Researcher: A phenylalanine stands out among the many charged residues on one face of our target, an mRNA interferase from unclassified Mycoplasmatales.

The target sequence is MTEKLIRRGEVFWVDLPDSKGRELKEIHPCLVISNDRQNLFSPLITVMPITSLKAGDKIFPFQIFIQLKKESVILVDQIQTIDREKFLDRIAKVSEEIMEKVEKSLHITLSLKN

The starting binder, a 90-residue minibinder, is MRIDLIVKLPGSKKELRFVLKGRAAEIFLALLAEPPEGSYDTVDFLEKKFNERNLDKNSPDYKEIQNIFDEIKKMKKDGEDVDLWLKIEN

Modeller: Every structure and change in binding here is computed, with nothing measured at the bench. Each design is compared with the parent sequence, meaning the best binder so far.

Researcher: I'm thinking about leucine 86 to tyrosine, in the binder's third strand. The starting binder has no reliable placement, so the leucine has no contacts to report. Worth it?

Modeller: Probably, yes. A gain in binding is predicted, and this becomes the parent sequence. Tyr86 pairs backbones with target Glu3 and lies against Glu3, Leu5 and Leu40. It also hydrogen bonds to target Arg84 and the Leu40 backbone. A ring tipped with a hydroxyl seems to suit a spot that mixes nonpolar surface with polar partners.

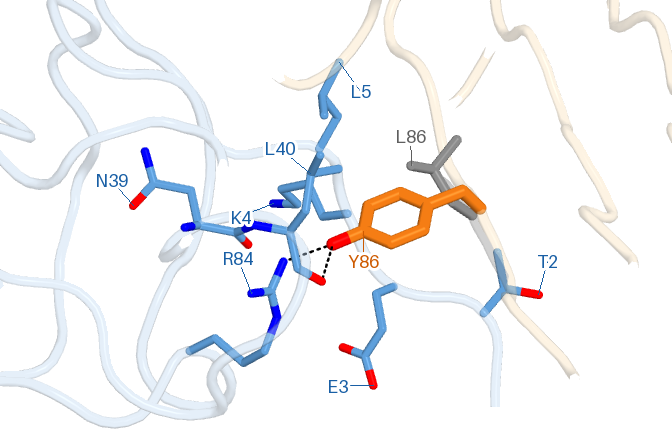
Leucine 86 to tyrosine near target Glu3, Leu5, Leu40 and Arg84, with the old side chain gray, the new one orange and target residues blue. Each close-up shows one of several predicted models, with close polar atoms joined by dashes; the text follows the consensus of the predictions, so the two can differ.

Researcher: Binder Leu29, in the first helix, rests on target Leu40 and Phe41. Describe the consequence of leucine 29 to aspartate.

Modeller: Decline, and a steep one in the prediction. The binder no longer has a dependable position. Pressing a carboxylate against those nonpolar side chains probably strips it of water and offers nothing in return.

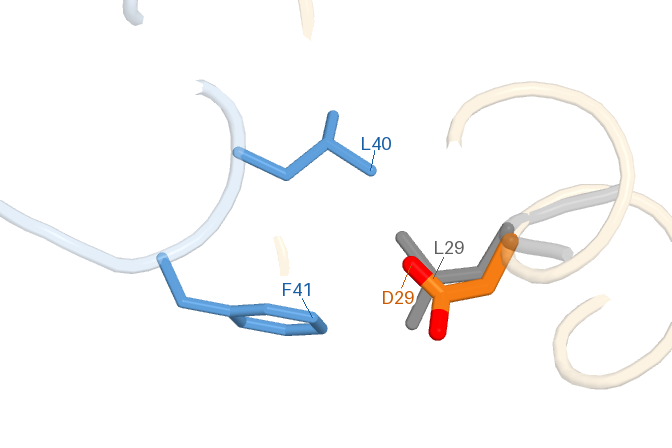
Leucine 29 to aspartate, overlaid on the parent's pose, beside target Leu40 and Phe41.

Researcher: Further along that helix, Leu32 touches target Leu5 and Leu40, and its backbone hydrogen bonds to target Arg7. Good or bad for binding: leucine 32 to lysine?

Modeller: Bad, with a large predicted loss and no trustworthy arrangement of the complex. Lysine likely fits poorly between the target's leucines, and it brings positive charge near Arg7.

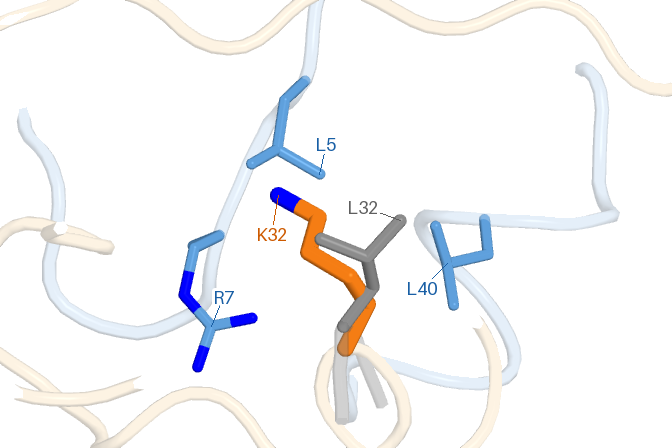
Leucine 32 to lysine, overlaid on the parent's pose, with target Leu5, Arg7 and Leu40.

Researcher: The backbone of Gly38, in a binder loop, hydrogen bonds to target Glu96. What verdict would you give glycine 38 to proline?

Modeller: Neutral; predicted binding is flat, so the glycine stays. Proline has no backbone NH to donate, but it settles against target Lys93, Val94 and Ser95. Binder Pro36 shifts from target Arg8 to Arg7 and Glu10, while binder Leu32 and Thr42 lose hydrogen bonds to the target. The gains and losses may cancel.

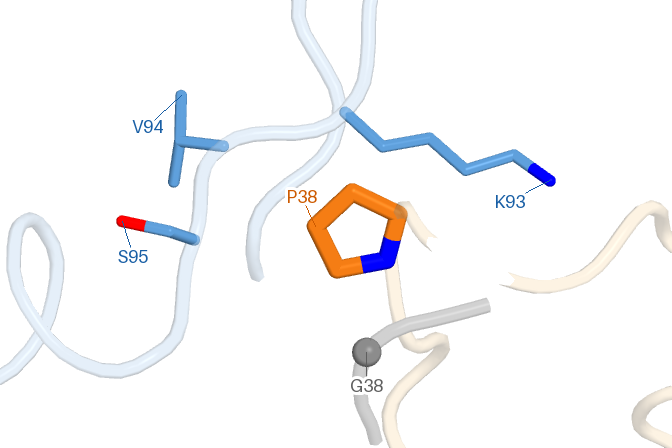
Glycine 38 to proline by target Lys93, Val94 and Ser95, with the old binder overlaid on the new pose.

Researcher: In the same loop, Tyr40 hydrogen bonds through its backbone to target Lys93. Does tyrosine 40 to isoleucine improve or worsen binding?

Modeller: Neither; it looks neutral in the model and is not kept. Ile40 only grazes Lys93, while binder Lys87 picks up target Thr2. The ring apparently contributes little.

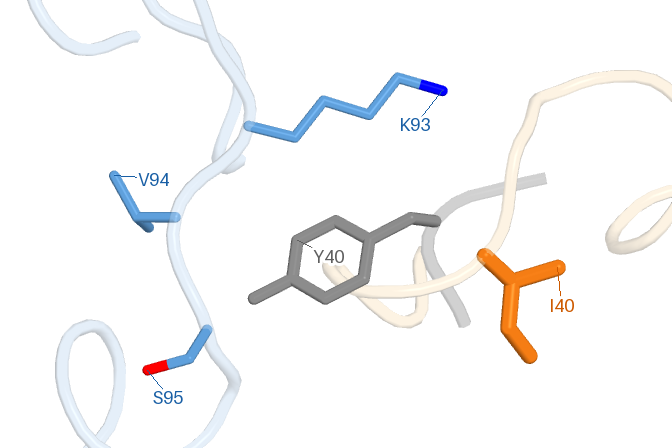
Tyrosine 40 to isoleucine near target Lys93, Val94 and Ser95.

Researcher: I'm considering glutamate 34 to arginine with tyrosine 86 to phenylalanine. Loop residue Glu34 makes a backbone hydrogen bond to target Arg7, and Tyr86 has its contacts with target Glu3, Leu5, Leu40 and Arg84. Worth it?

Modeller: Probably not; binding is predicted to fall sharply, and the placement becomes uncertain. Phenylalanine lacks the hydroxyl, and arginine may be repelled by target Arg7. Either could be responsible.

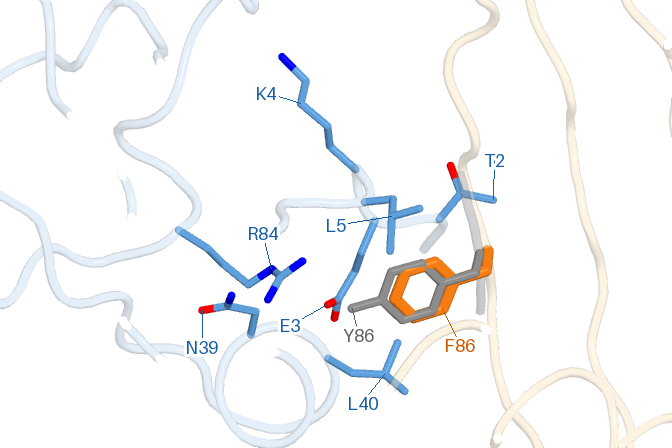
Tyrosine 86 to phenylalanine near target Glu3, Leu5, Leu40 and Arg84.

Researcher: Back to binder Tyr40 and its backbone bond to target Lys93. A verdict on tyrosine 40 to serine?

Modeller: Unchanged, as predicted binding goes, so the parent sequence stands. Ser40 hardly reaches Lys93, and binder Phe45 now leans on target Arg7. With aromatic, branched and small polar residues all faring alike, this side chain seems to matter little.

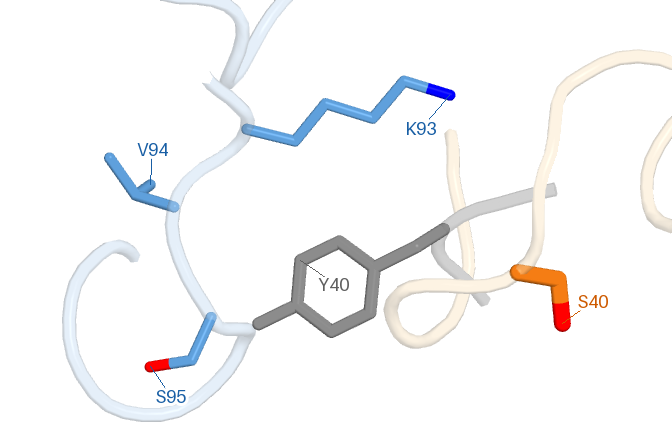
Tyrosine 40 to serine near target Lys93, Val94 and Ser95.

Researcher: Is leucine 32 to valine good or bad, given that the leucine spans target Leu5 and Leu40 and its backbone bonds to Arg7?

Modeller: Bad. Predicted binding drops heavily, and no convincing pose remains. Valine is uncharged, so charge cannot be the whole story at this position. It is shorter and less comfortable in a helix, which suggests that reach and shape count.

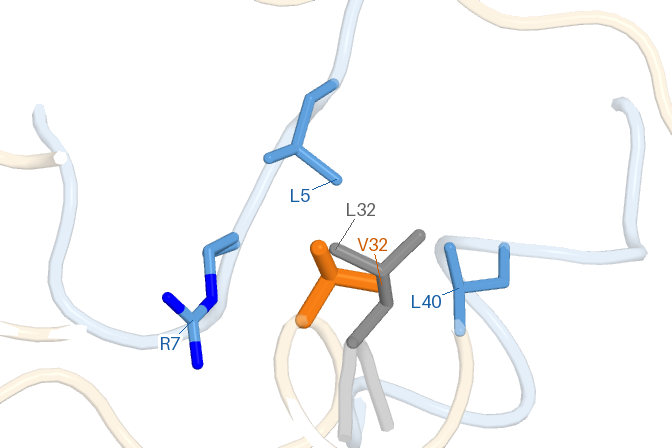
Leucine 32 to valine with target Leu5, Arg7 and Leu40.

Researcher: What is your verdict on proline 36 to serine with tryptophan 85 to tyrosine? Pro36, in the binder's loop, touches target Arg8. Trp85, in the third strand, lies along target Thr2, Glu3 and Lys4.

Modeller: Favourable; predicted binding goes up greatly, and both enter the parent sequence. Ser36 hydrogen bonds to the backbone of target Arg8, and its own backbone bonds to target Asp36. Tyr85 covers the same residues as the tryptophan. Serine's backbone NH and hydroxyl offer a plausible explanation, but neither substitution appears alone, so the credit cannot be assigned.

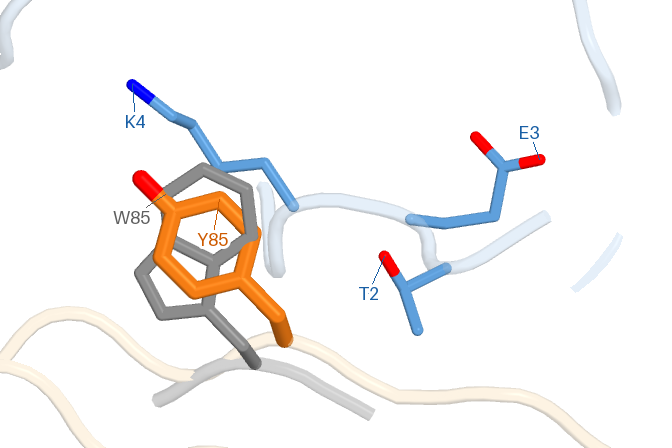
Tryptophan 85 to tyrosine along target Thr2, Glu3 and Lys4.

Researcher: Binder Ser39, in the loop, just brushes target Lys93. Can you tell me whether serine 39 to glycine improves or worsens binding?

Modeller: It worsens it severely in the prediction, leaving the binder without a settled position. So faint a contact does not explain that. Glycine may make the loop too flexible.

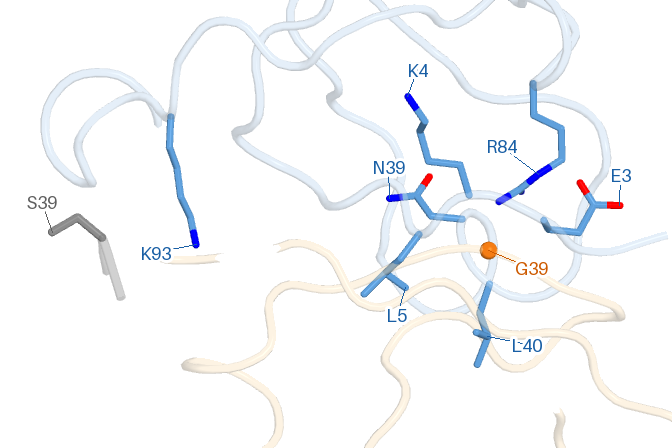
Serine 39 to glycine, overlaid on the parent's pose, with target residues including Leu5, Leu40 and Lys93.

Researcher: Leu46, in the binder's second helix, makes no consistent contact with the target. Is leucine 46 to phenylalanine worth it?

Modeller: Probably, yes. Binding is predicted to rise, and Phe46 joins the parent sequence. The ring reaches target Leu5 and Arg7, and binder Tyr85 gains a hydrogen bond to target Lys4. The larger, flat side chain likely closes a gap, and aromatic rings sit well against both leucine and arginine.

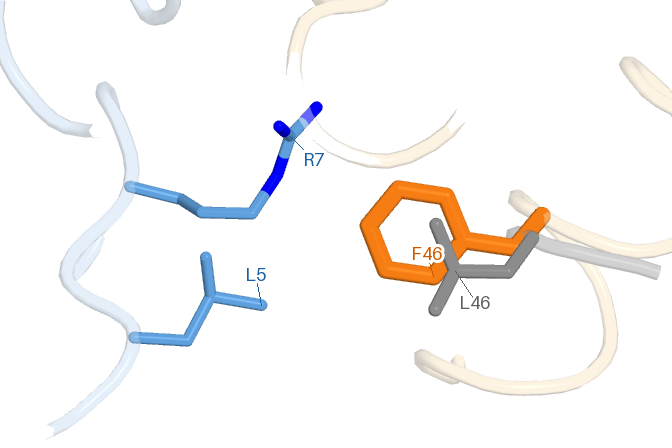
Leucine 46 to phenylalanine beside target Leu5 and Arg7.

Researcher: Binder Tyr86 still pairs with target Glu3, sits on Leu5 and Leu40, and bonds to Arg84 and the Leu40 backbone. Tyrosine 86 to tryptophan?

Modeller: Decline, predicted to be large. Trp86 keeps the strand pairing and packing but loses the hydrogen bonds to target Leu40 and Arg84, and binder Tyr85 loses its bond to target Lys4. The bulkier ring probably cannot present a polar group where tyrosine does.

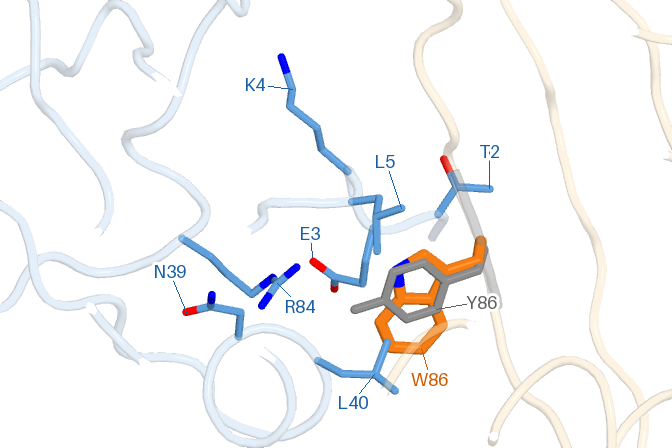
Tyrosine 86 to tryptophan near target Glu3, Leu5, Leu40 and Arg84.

Researcher: In the current parent sequence, Ser39 rests on target Lys93 and pairs backbones with Val94, while its loop neighbour Asp41 skims Lys93. Good or bad: serine 39 to arginine with aspartate 41 to leucine?

Modeller: Bad, by a wide predicted margin, and the pose becomes unreliable. Together they add a positive charge and remove a negative one near a target lysine, which may be the trouble. Their separate effects are unknown.

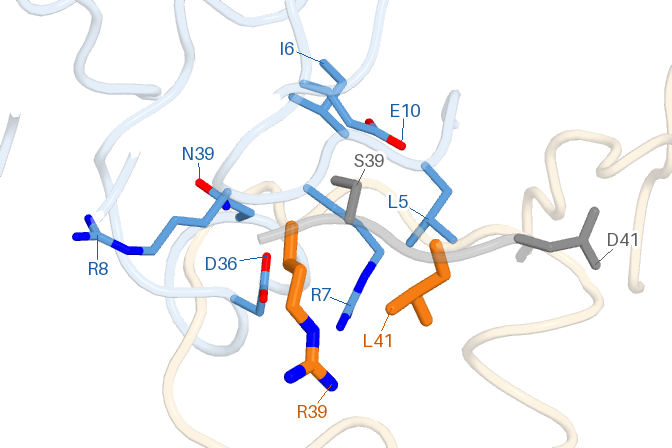
Serine 39 to arginine and aspartate 41 to leucine, overlaid on the parent's pose, with target residues including Arg7, Arg8, Glu10 and Asp36.

Researcher: Your verdict on phenylalanine 45 to aspartate with aspartate 83 to asparagine? Phe45, in the second helix, lightly touches target Arg7. Asp83, in the third strand, forms a salt bridge with target Arg90.

Modeller: Unfavourable; predicted binding goes far down. Asp45 finds no lasting partner, and Asn83 scarcely meets Arg90. Other contacts shuffle: binder Tyr85 lets go of target Thr2 and its bond to Lys4, and binder Asp81 comes near the like charge of target Glu10. The lost salt bridge is a likely cost, though replacing Phe45 could also unsettle the binder.

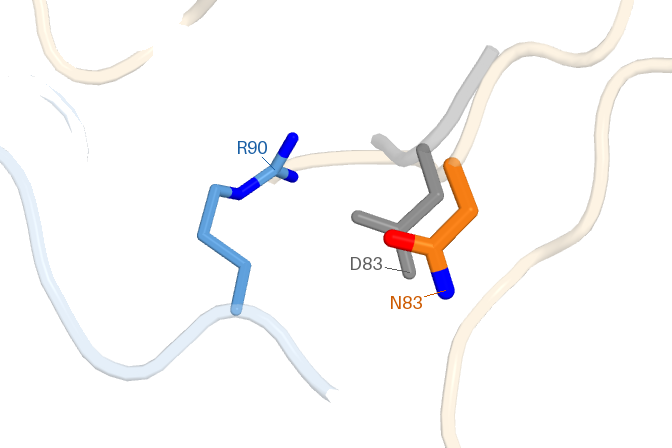
Aspartate 83 to asparagine beside target Arg90.

Researcher: Binder Leu29 still lies on target Leu40 and Phe41. Does leucine 29 to phenylalanine improve or worsen binding?

Modeller: It worsens it in the model, though less than aspartate does. Phe29 touches the same residues, but binder Ser36 loses its backbone bond to target Asp36. The patch seems to accept nonpolar groups best at leucine's size, with a ring perhaps nudging the binder out of place.

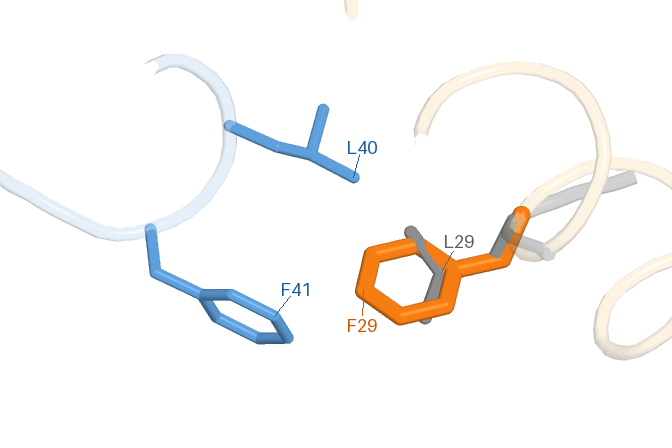
Leucine 29 to phenylalanine beside target Leu40 and Phe41.

Researcher: Ala33, in the first helix, is in glancing contact with target Asp36, Arg37 and Leu40. Is alanine 33 to glycine worth it?

Modeller: Not for binding; no change is expected, and alanine stays. Gly33 has similarly faint contacts, now including target Arg7, so the methyl group seems dispensable.

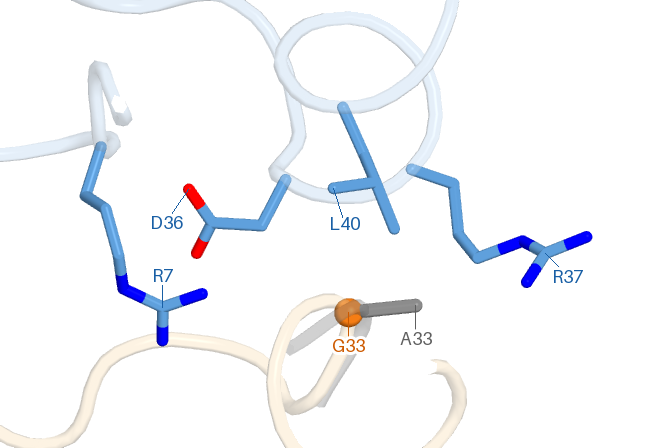
Alanine 33 to glycine near target Arg7, Asp36, Arg37 and Leu40.

Researcher: A verdict on phenylalanine 45 to leucine with tyrosine 86 to asparagine? Phe45 grazes target Arg7, and Tyr86 engages target Glu3, Leu5, Leu40 and Arg84.

Modeller: Decline, according to the prediction. Leu45 grazes Arg7 as before, while Asn86 keeps only the backbone pairing with Glu3. Binder Leu29 slips off target Leu40, though binder Ser36 gains hydrogen bonds. Losing the tyrosine is the likelier cause, but the pairing leaves that open. The contacts do not explain why this falls less than the tryptophan design.

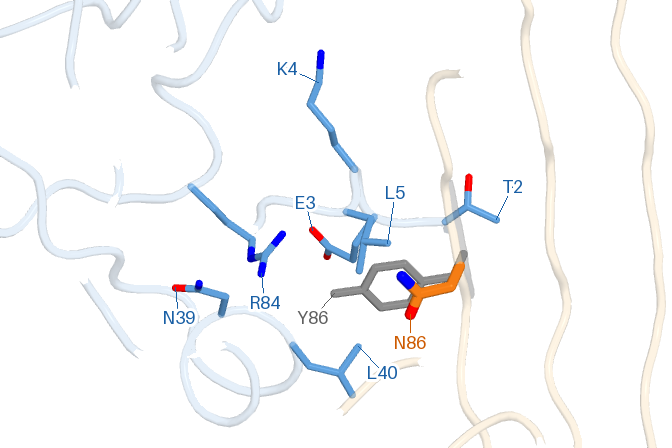
Tyrosine 86 to asparagine near target Glu3, Leu5, Leu40 and Arg84.

Researcher: Binder Leu32 now touches target Leu40 and keeps its backbone bond to Arg7. Good or bad: leucine 32 to isoleucine?

Modeller: Bad, although the predicted loss is milder than with valine or lysine. Ile32 makes the same contacts, so they do not account for it. Branching next to the backbone, as in valine, may suit this helix less well.

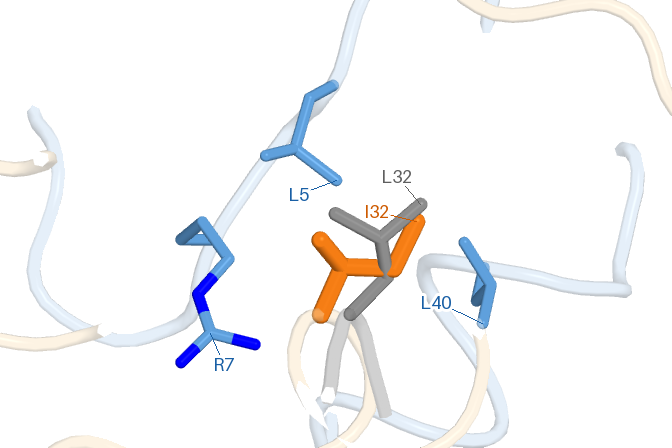
Leucine 32 to isoleucine with target Leu5, Arg7 and Leu40.

Researcher: Which design comes out best overall?

Modeller: The one combining proline 36 to serine, leucine 46 to phenylalanine, tryptophan 85 to tyrosine and leucine 86 to tyrosine. It is predicted to bind far better than the starting binder, with a confidently modelled interface.

Its sequence is MRIDLIVKLPGSKKELRFVLKGRAAEIFLALLAEPSEGSYDTVDFFEKKFNERNLDKNSPDYKEIQNIFDEIKKMKKDGEDVDLYYKIEN

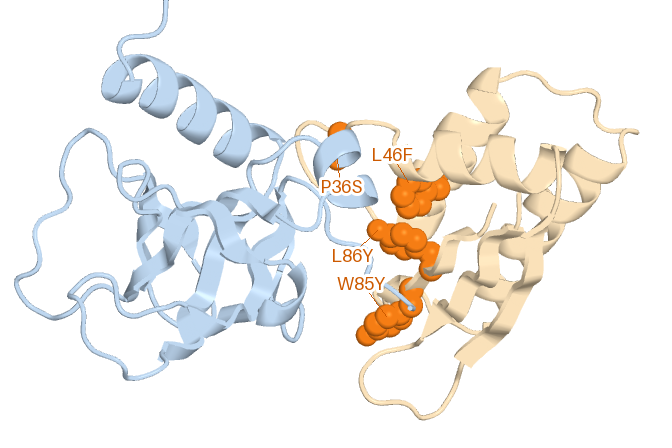
The whole final complex, with the target pale blue, the binder pale orange and the side chains that differ from the start as orange spheres.

Researcher: What does this target want from a binder?

Modeller: The predictions favor a strand running along the target's N-terminus, with binder Leu84 and Tyr86 pairing backbones with target Leu5 and Glu3. Tyrosine is the preferred residue at 86, apparently because it both packs and hydrogen bonds. The nonpolar patch of target Leu5, Leu40 and Phe41 is best met by leucines at binder 29 and 32 and a phenylalanine at 46, which also reaches target Arg7.

Around that patch, the best design sets binder Asp81 and Asp83 against target Arg90, with Asp81 also reaching Lys93. Its loop makes backbone hydrogen bonds to target Arg7, Asp36, Lys93 and Val94 and holds serines at 36 and 39, the former favored jointly with Tyr85. Binder positions 33, 38 and 40 tolerate the substitutions tried.

The predictions argue against charge or altered shape at binder 29 and 32, glycine at 39 and tryptophan at 86. Less certainly, since those substitutions come in pairs, they discourage removing the acid at 83 or placing arginines near the target's basic residues.